Much of the site we are looking at is greasy helix surface: leucine, isoleucine, valine and phenylalanine side chains, with an arginine, a serine and an asparagine among them. A binder has to cover those nonpolar groups closely without burying polar ones unpaired. The site belongs to a helix-turn-helix domain protein from Paraburkholderia fungorum, and our binder is a nanobody.

The target sequence: MAATNAAVMVAALTAILQRLPGNSARRQRERLLLALSVFGSVTTVEATHFLDIMDPRARVCELRKRRYQIATVSVPRATECCAI

The starting nanobody: QVQLVESGGGLVQAGGSLRLSCAASGFTVSDAYTAWYRQAPGKEREWVAAITPVDGATRYADSVKGRFTISRDNAKNTVYLQMNSLKPEDTAVYYCNVWFFDSSNTLHQYWGQGTQVTVSA

Computed backbone of the complex, before any changes:
């Protein structure tokens, strides 16, 4: 039985959190950057729920200052998504 | 020393197929996150597909779903991108990108040199 797209994403994000734990802004940026680079996009809900990032917008702002090109897009479910 | 060598690009007519390879050394691909990106002239680099370590879960950009398949061969330490039903808009330089943790649990990122794919109408 193939895993659903949502279940696959939850498992993958949870694995990232397990390998890069911690609450510092630097650690949160590392988790977010890895997830964005690998999966192409991460929603704000996914970032808060599965990457343990309290303020994903702040972490995205900091990554943009470090010259990472990250777009913010609206998706059909009225959810914001960050994408590389 | 870590190396990524992409190959398999070339010129193909629309509707054709190509298989890109990203051969890795210096780390084990089954322990790495691997993504394919592409960049067409004058455009920003675009994420295409990814495969996760261990489970091998895959994810695709909407523009390539159903046409492209990412896979890996652990015995050859290589990740593939099978591209079917190619369209002129798939024309780009394709890059593999890997993220992996070394034995000290330090995260590293590497890019390949790229391989050109050109799809003629």
């Amino acid at each position: 039985m193939a895993a659903t797209n949502a279940a696959v994403m939850v498992a993958a994000l949870t694995a990232i959190l397990q390998r890069l734990p911690g609450n510092s802004a630097r650690r949160q940026r590392e988790r977010l950057l890895l997830a964005l680079s690998v999966f192409g996009s991460v929603t704000t809900v996914e970032a808060t729920h599965f990457l343990d990032i309290m303020d994903p917008r702040a972490r995205v702002c900091e990554l943009r200052k470090r010259r990472y090109q990250i777009a913010t897009v609206s998706v059909p479910r009225a959810t914001e998504c960050c994408a590389i | 020393q870590v190396q990524l060598v992409e190959s398999g690009g070339g010129l193909v007519q629309a509707g054709g197929s190509l298989r890109l390879s990203c051969a890795a050394s210096g780390f084990t691909v089954s322990d790495a996150y691997t993504a394919w990106y592409r960049q067409a002239p004058g455009k920003e680099r675009e994420w295409v597909a990814a495969i996760t370590p261990v489970d091998g879960a895959t994810r695709y950009a909407d523009s390539v779903k159903g046409r492209f398949t990412i896979s890996r061969d652990n015995a050859k330490n290589t990740v593939y991108l099978q591209m079917n039903s190619l369209k002129p808009e798939d024309t780009a330089v394709y890059y593999c990108n890997v993220w992996f943790f070394d034995s000290s649990n330090t995260l590293h990122q590497y890019w390949g040199q790229g391989t050109q794919v050109t799809v003629s109408a």

Numbering runs sequentially along each chain, with no antibody scheme, and residues are the binder's unless I assign them to the target. Every structure here is computed, and every change in binding reflects a model's assessment of the interface, not a measurement.

At the start, Y33, W47, A50 and W99 gather around target V38, while framework residues Y37 and W47 hydrogen-bond to the backbone of target S37 and V38. CDR2 covers target F39, and CDR3 reaches target R19, L20 and L34. This design is the current lead, and each variant is made from the lead and compared with it.

What R59Y/N97Q/F101L/N105K produces is much weaker predicted binding. In the lead, R59 lies against target M9 and F39 and hydrogen-bonds to target S41, while F101 and N105 engage target R19. Lysine may be repelled by that arginine, but the model cannot place this variant reliably, so its new contacts are unknown.

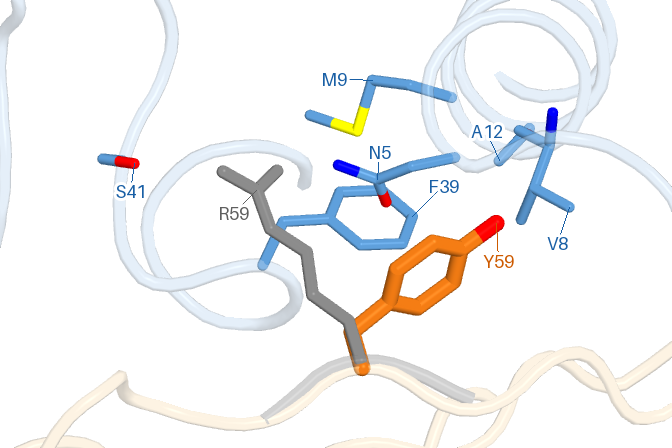
R59Y overlaid on the lead's pose near target M9, F39 and S41, with the old side chain gray, the new one orange and target residues blue. The close-ups each come from a single predicted structure, whose polar contacts are dashed; only those that persist from model to model count as bonds in the text.

If A50L/F101Y is introduced, binding is expected to weaken sharply. A50 in CDR2 sits against target V38, where leucine may be too bulky. Tyrosine adds a hydroxyl to the ring that rests on target R19 and L20. Either could be responsible.

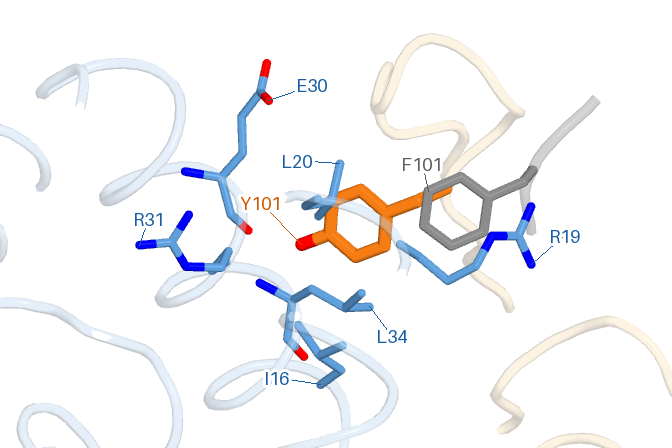
F101Y overlaid on the lead's pose near target I16, R19, L20 and L34.

For the complex, Y33H/R59V/F101L/L107I is a strongly affinity-reducing change in the model. Y33 in CDR1 covers target I16, L34 and V38, a nonpolar patch that the smaller, more polar histidine probably suits less well. The other mutations alter residues touching target F39, L20 and L34, and no dependable pose emerges.

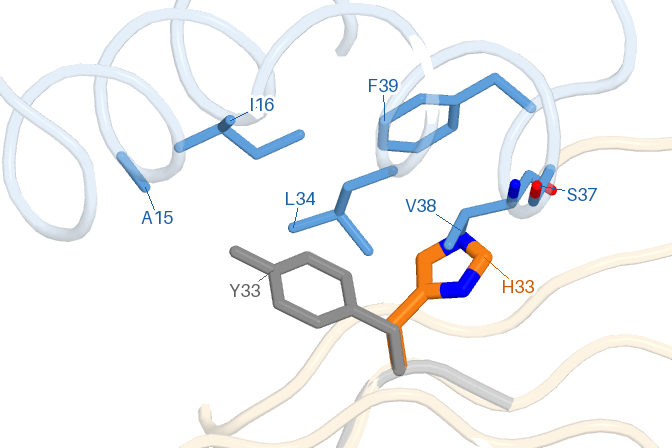
Y33H overlaid on the lead's pose near target I16, L34 and V38.

The computed verdict on N105D/L107V is much lower affinity. N105 hydrogen-bonds to target R19, including its backbone, and L107 touches target L34. Aspartate looks attractive beside an arginine, but it cannot donate a hydrogen bond as asparagine does. Whether that matters here, the contacts do not tell us.

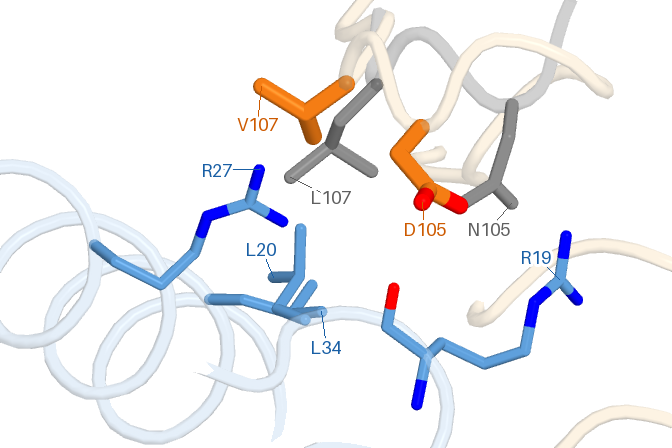
N105D/L107V overlaid on the lead's pose near target R19, L20 and L34.

With A35H/A50D/N105R/L107M, predicted binding is greatly diminished. A35 grazes target S37 and V38, and A50 meets that same valine, so histidine and aspartate may crowd polar groups against it. Arginine at 105 also brings a like charge toward target R19.

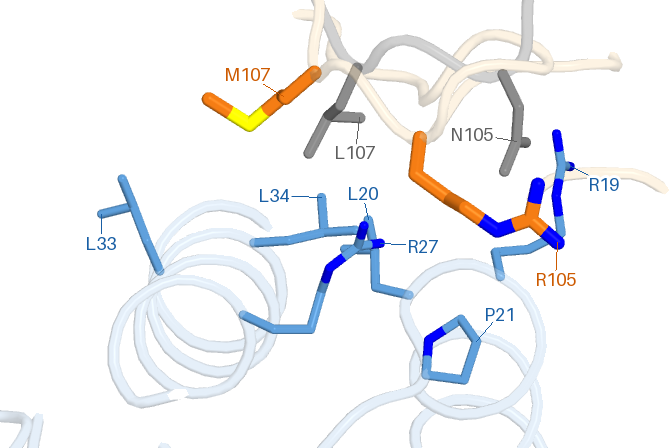
N105R/L107M overlaid on the lead's pose near target R19, L20 and L34.

What Y33I/F101S gives us is a steep fall in modelled binding. The aromatic rings covering target I16, L34, R19 and L20 are both gone. Isoleucine is shorter than tyrosine and serine offers little nonpolar surface, so lost coverage is a plausible cause.

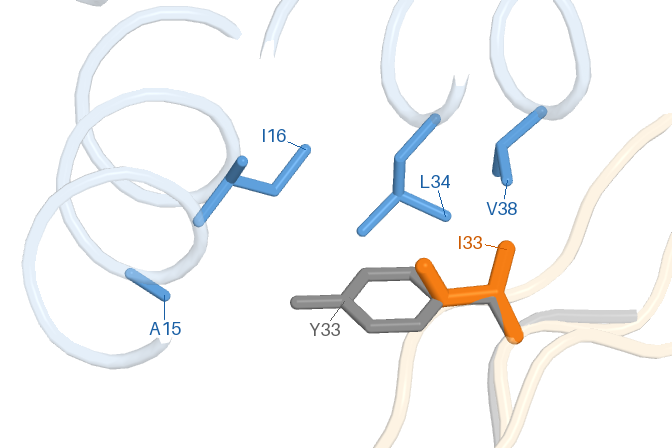
Y33I overlaid on the lead's pose near target I16, L34 and V38.

If we introduce A35V/F101L, predicted binding becomes far weaker. Both mutations keep their positions hydrophobic, which suggests that shape matters too. Valine may crowd target S37 and V38, or leucine may fit target R19 and L20 less well than a flat ring.

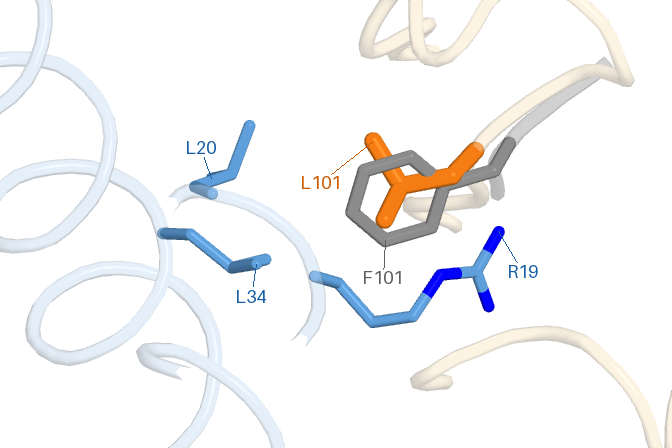
F101L overlaid on the lead's pose near target R19, L20 and L34.

For the complex, T52V/R59A is an affinity-enhancing change in the model. T52 rested on target F39, whereas V52 lightly brushes target V8, A12, V38 and F39. A59 gives up the arginine's contacts with target M9 and S41, keeps target F39 and picks up target N5.

Elsewhere, A57 now meets target V8, Y37 settles against target S37, and the Y60 backbone hydrogen-bonds to target N5. My inference is that a trimmer, less polar CDR2 can lie closer to the target's first helix, though we cannot divide the credit. Both mutations carry forward into the current lead.

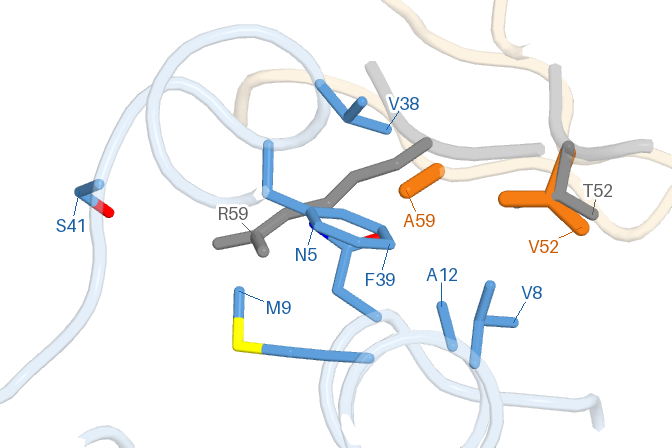
T52V/R59A with target N5, V8, M9, F39 and S41.

The computed verdict on A50Y/W99L is a large loss of affinity. In the current lead, W99 of CDR3 lies across target L33, L34 and S37 and hydrogen-bonds to the serine. Leucine has neither that breadth nor a donor, and tyrosine at 50 may clash with target V38.

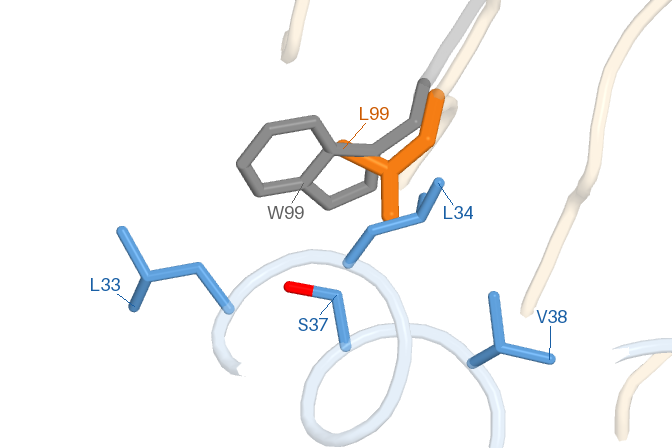
W99L with target L33, L34, S37 and V38.

With A59G/W99Q, expected binding is severely diminished. Glutamine can donate a hydrogen bond, but it is a poor substitute for an indole over two target leucines. Glycine also removes the methyl group beside target N5 and F39, so the causes remain entangled.

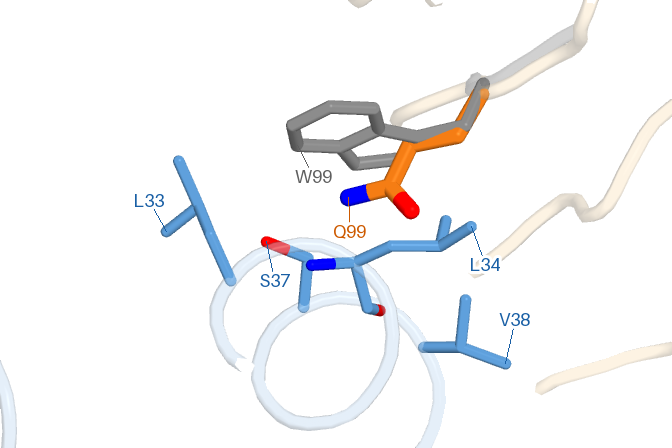
W99Q overlaid on the lead's pose near target L33, L34 and S37.

What Y33I/N97S/L107K/Q109Y produces is far weaker modelled binding. N97 and Q109 only skim target S37, so the likelier costs are losing the Y33 ring and putting a charged lysine beside target L34.

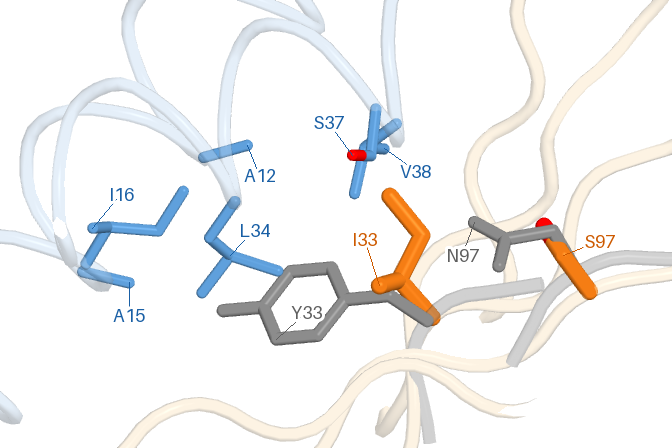
Y33I/N97S overlaid on the lead's pose near target I16, L34, S37 and V38.

If V52K/A57F/A59T/Q109R goes in, binding is predicted to drop steeply. The small CDR2 residues facing target N5, V8 and F39 all grow, and one gains a charge. That may push the loop off the helix, though there is no trustworthy pose to check.

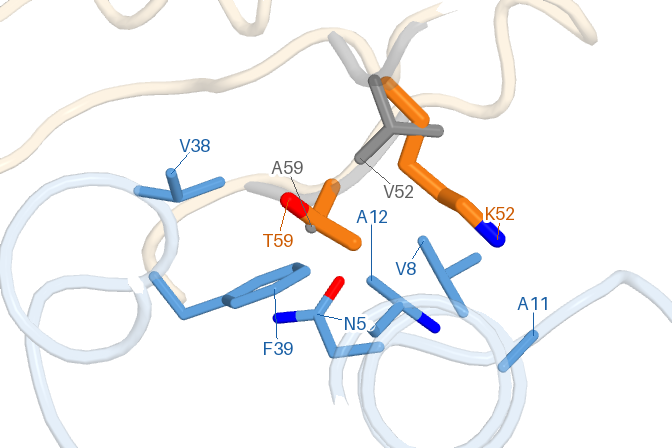
V52K/A59T overlaid on the lead's pose near target N5, V8, A12 and F39.

For the complex, T58M/A59N/N97Y/F101Q is computed to be strongly affinity-reducing. T58 and N97 have only glancing contacts, and both are enlarged. Polar amides replace A59 against target F39 and F101 against target L20, probably a poor match for those nonpolar partners.

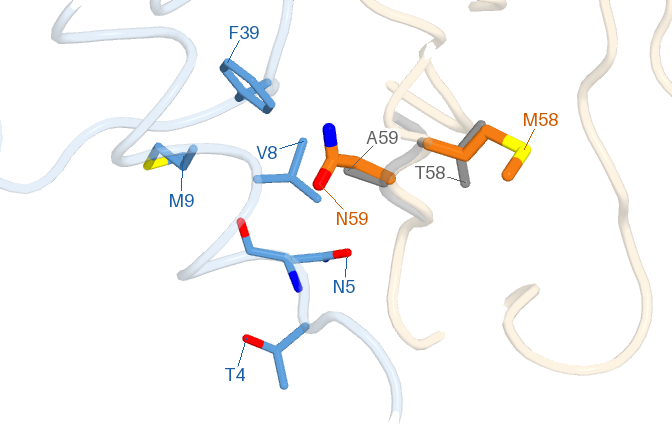
T58M/A59N overlaid on the lead's pose near target N5, V8 and F39.

The predicted verdict on Y33V/F101Y is much lower affinity. Valine probably cannot span target I16, L34 and V38 as tyrosine does. F101Y, beside target R19 and L20, again has company, so we cannot judge its hydroxyl alone.

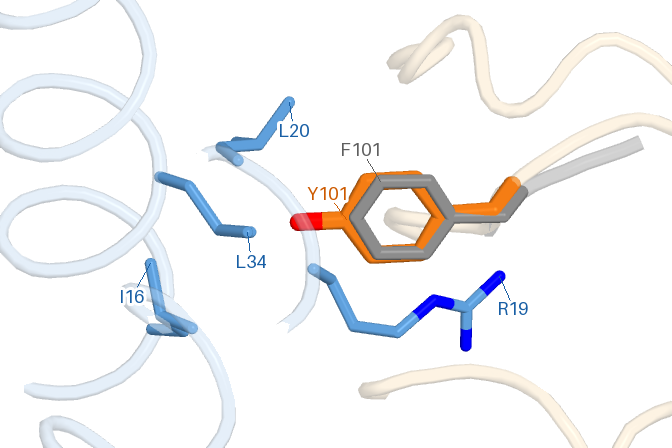
F101Y overlaid on the lead's pose near target I16, R19, L20 and L34.

With V52A/N97L, modelled binding is greatly diminished. V52 only brushes the target around V8 and F39, and N97 hardly reaches target S37. Such light contacts do not readily explain so large a loss.

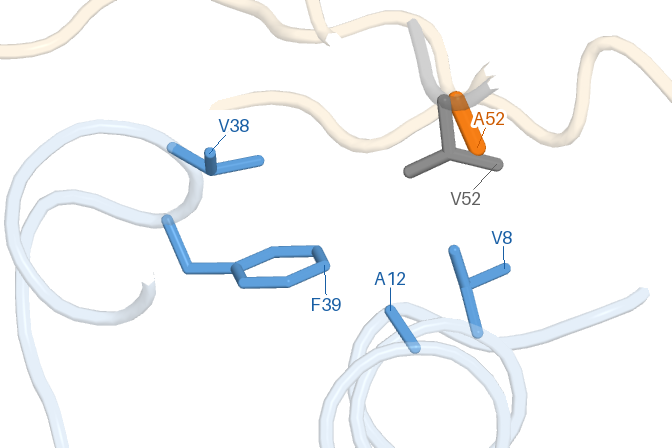
V52A overlaid on the lead's pose near target V8, A12, V38 and F39.

What V54N/A57G/N105G/L107V produces is tighter predicted binding. Position 54 has no lasting target contact before or after, and G57 touches target V8 more lightly than alanine did, while V52 now packs against it. G105 gives up the hydrogen bonds to target R19, which instead forms a salt bridge with D31 in CDR1. V107 meets target L20, where leucine met target L34.

Perhaps the glycines let the loops resettle, but no mutation is isolated. Notice that L107V also appeared with N105D in a much poorer variant, so its effect has to be read in context. All four mutations join the current lead.

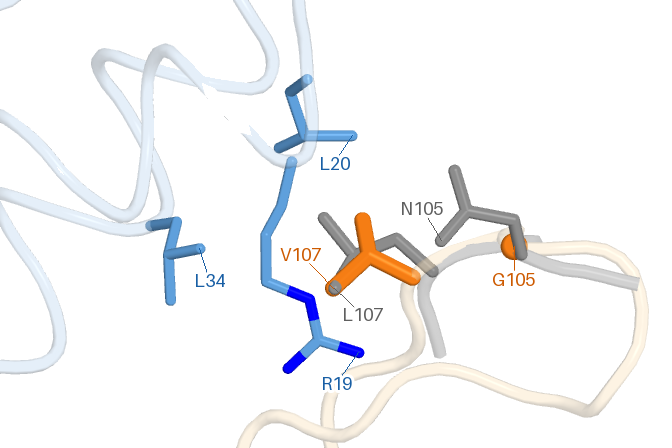
N105G/L107V with target R19, L20 and L34.

If D31E/V52F/G56M/F101D is introduced, binding is expected to weaken sharply. Glutamate keeps the charge for the salt bridge with target R19 but changes its reach. Phenylalanine and methionine add bulk near target V8, and aspartate replaces a ring against target L20 with a charge. Any of these could contribute.

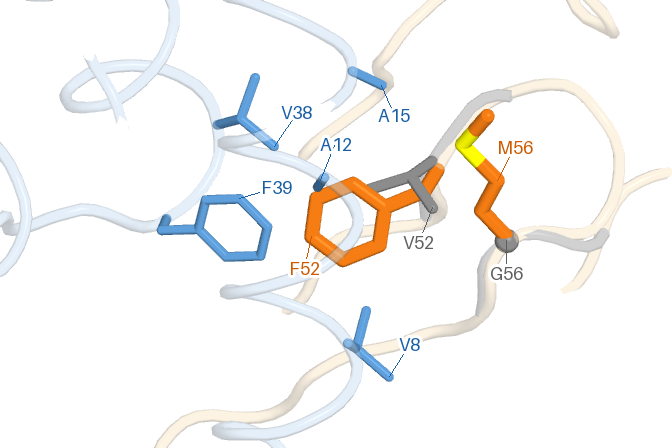
V52F/G56M overlaid on the lead's pose near target V8, A12 and F39.

For the complex, Y33Q/G57N/N97R/F101G is a strongly affinity-reducing change in the model. It removes the rings over target I16, L34 and L20 and adds larger polar groups near target V8 and S37. Once more there is no reliable pose, plausibly because so much nonpolar cover is lost.

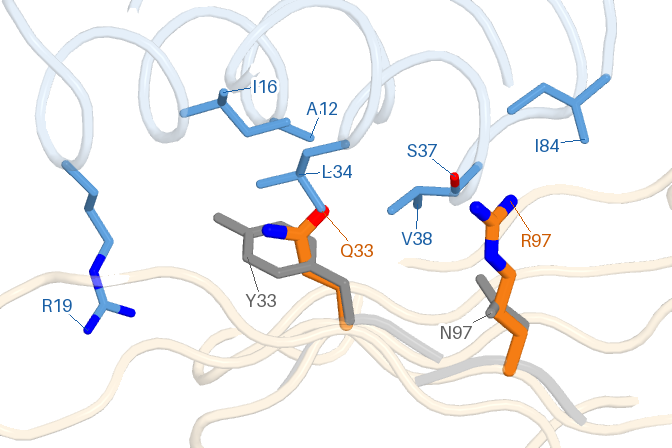
Y33Q/N97R overlaid on the lead's pose near target I16, L34, S37 and V38.

The best design therefore carries T52V/V54N/A57G/R59A/N105G/L107V. Its interface is modelled with confidence, and its predicted binding is far better than that of the start.

Its sequence: QVQLVESGGGLVQAGGSLRLSCAASGFTVSDAYTAWYRQAPGKEREWVAAIVPNDGGTAYADSVKGRFTISRDNAKNTVYLQMNSLKPEDTAVYYCNVWFFDSSGTVHQYWGQGTQVTVSA

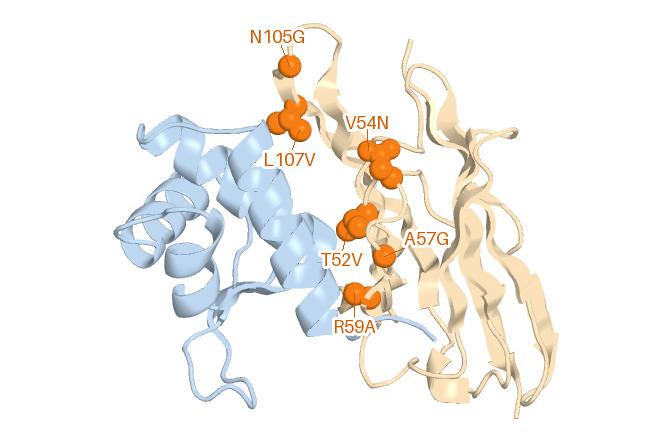
The final complex, with the target pale blue, the binder pale orange and side chains that differ from the start as orange spheres.

So what does this target want? The predictions favor aromatic cover for its nonpolar core: Y33 over target I16, L34 and V38, W99 over target L33 and L34 with a hydrogen bond to target S37, and F101 against target R19 and L20. Every variant replacing one of these fares much worse, though always with other mutations present. Framework Y37 and W47, never varied, hold the target backbone from L36 to V38.

Around those rings, the predictions favor small side chains: alanines at 35 and 50 against target V38, V52 and A59 by target V8, N5 and F39, and V107 against target L20. In the best design, target R19 pairs with D31, with glycine at 105. What they disfavor is bulk or charge at the small positions facing target V8, V38 and F39, and trading away the rings, even for other hydrophobic side chains.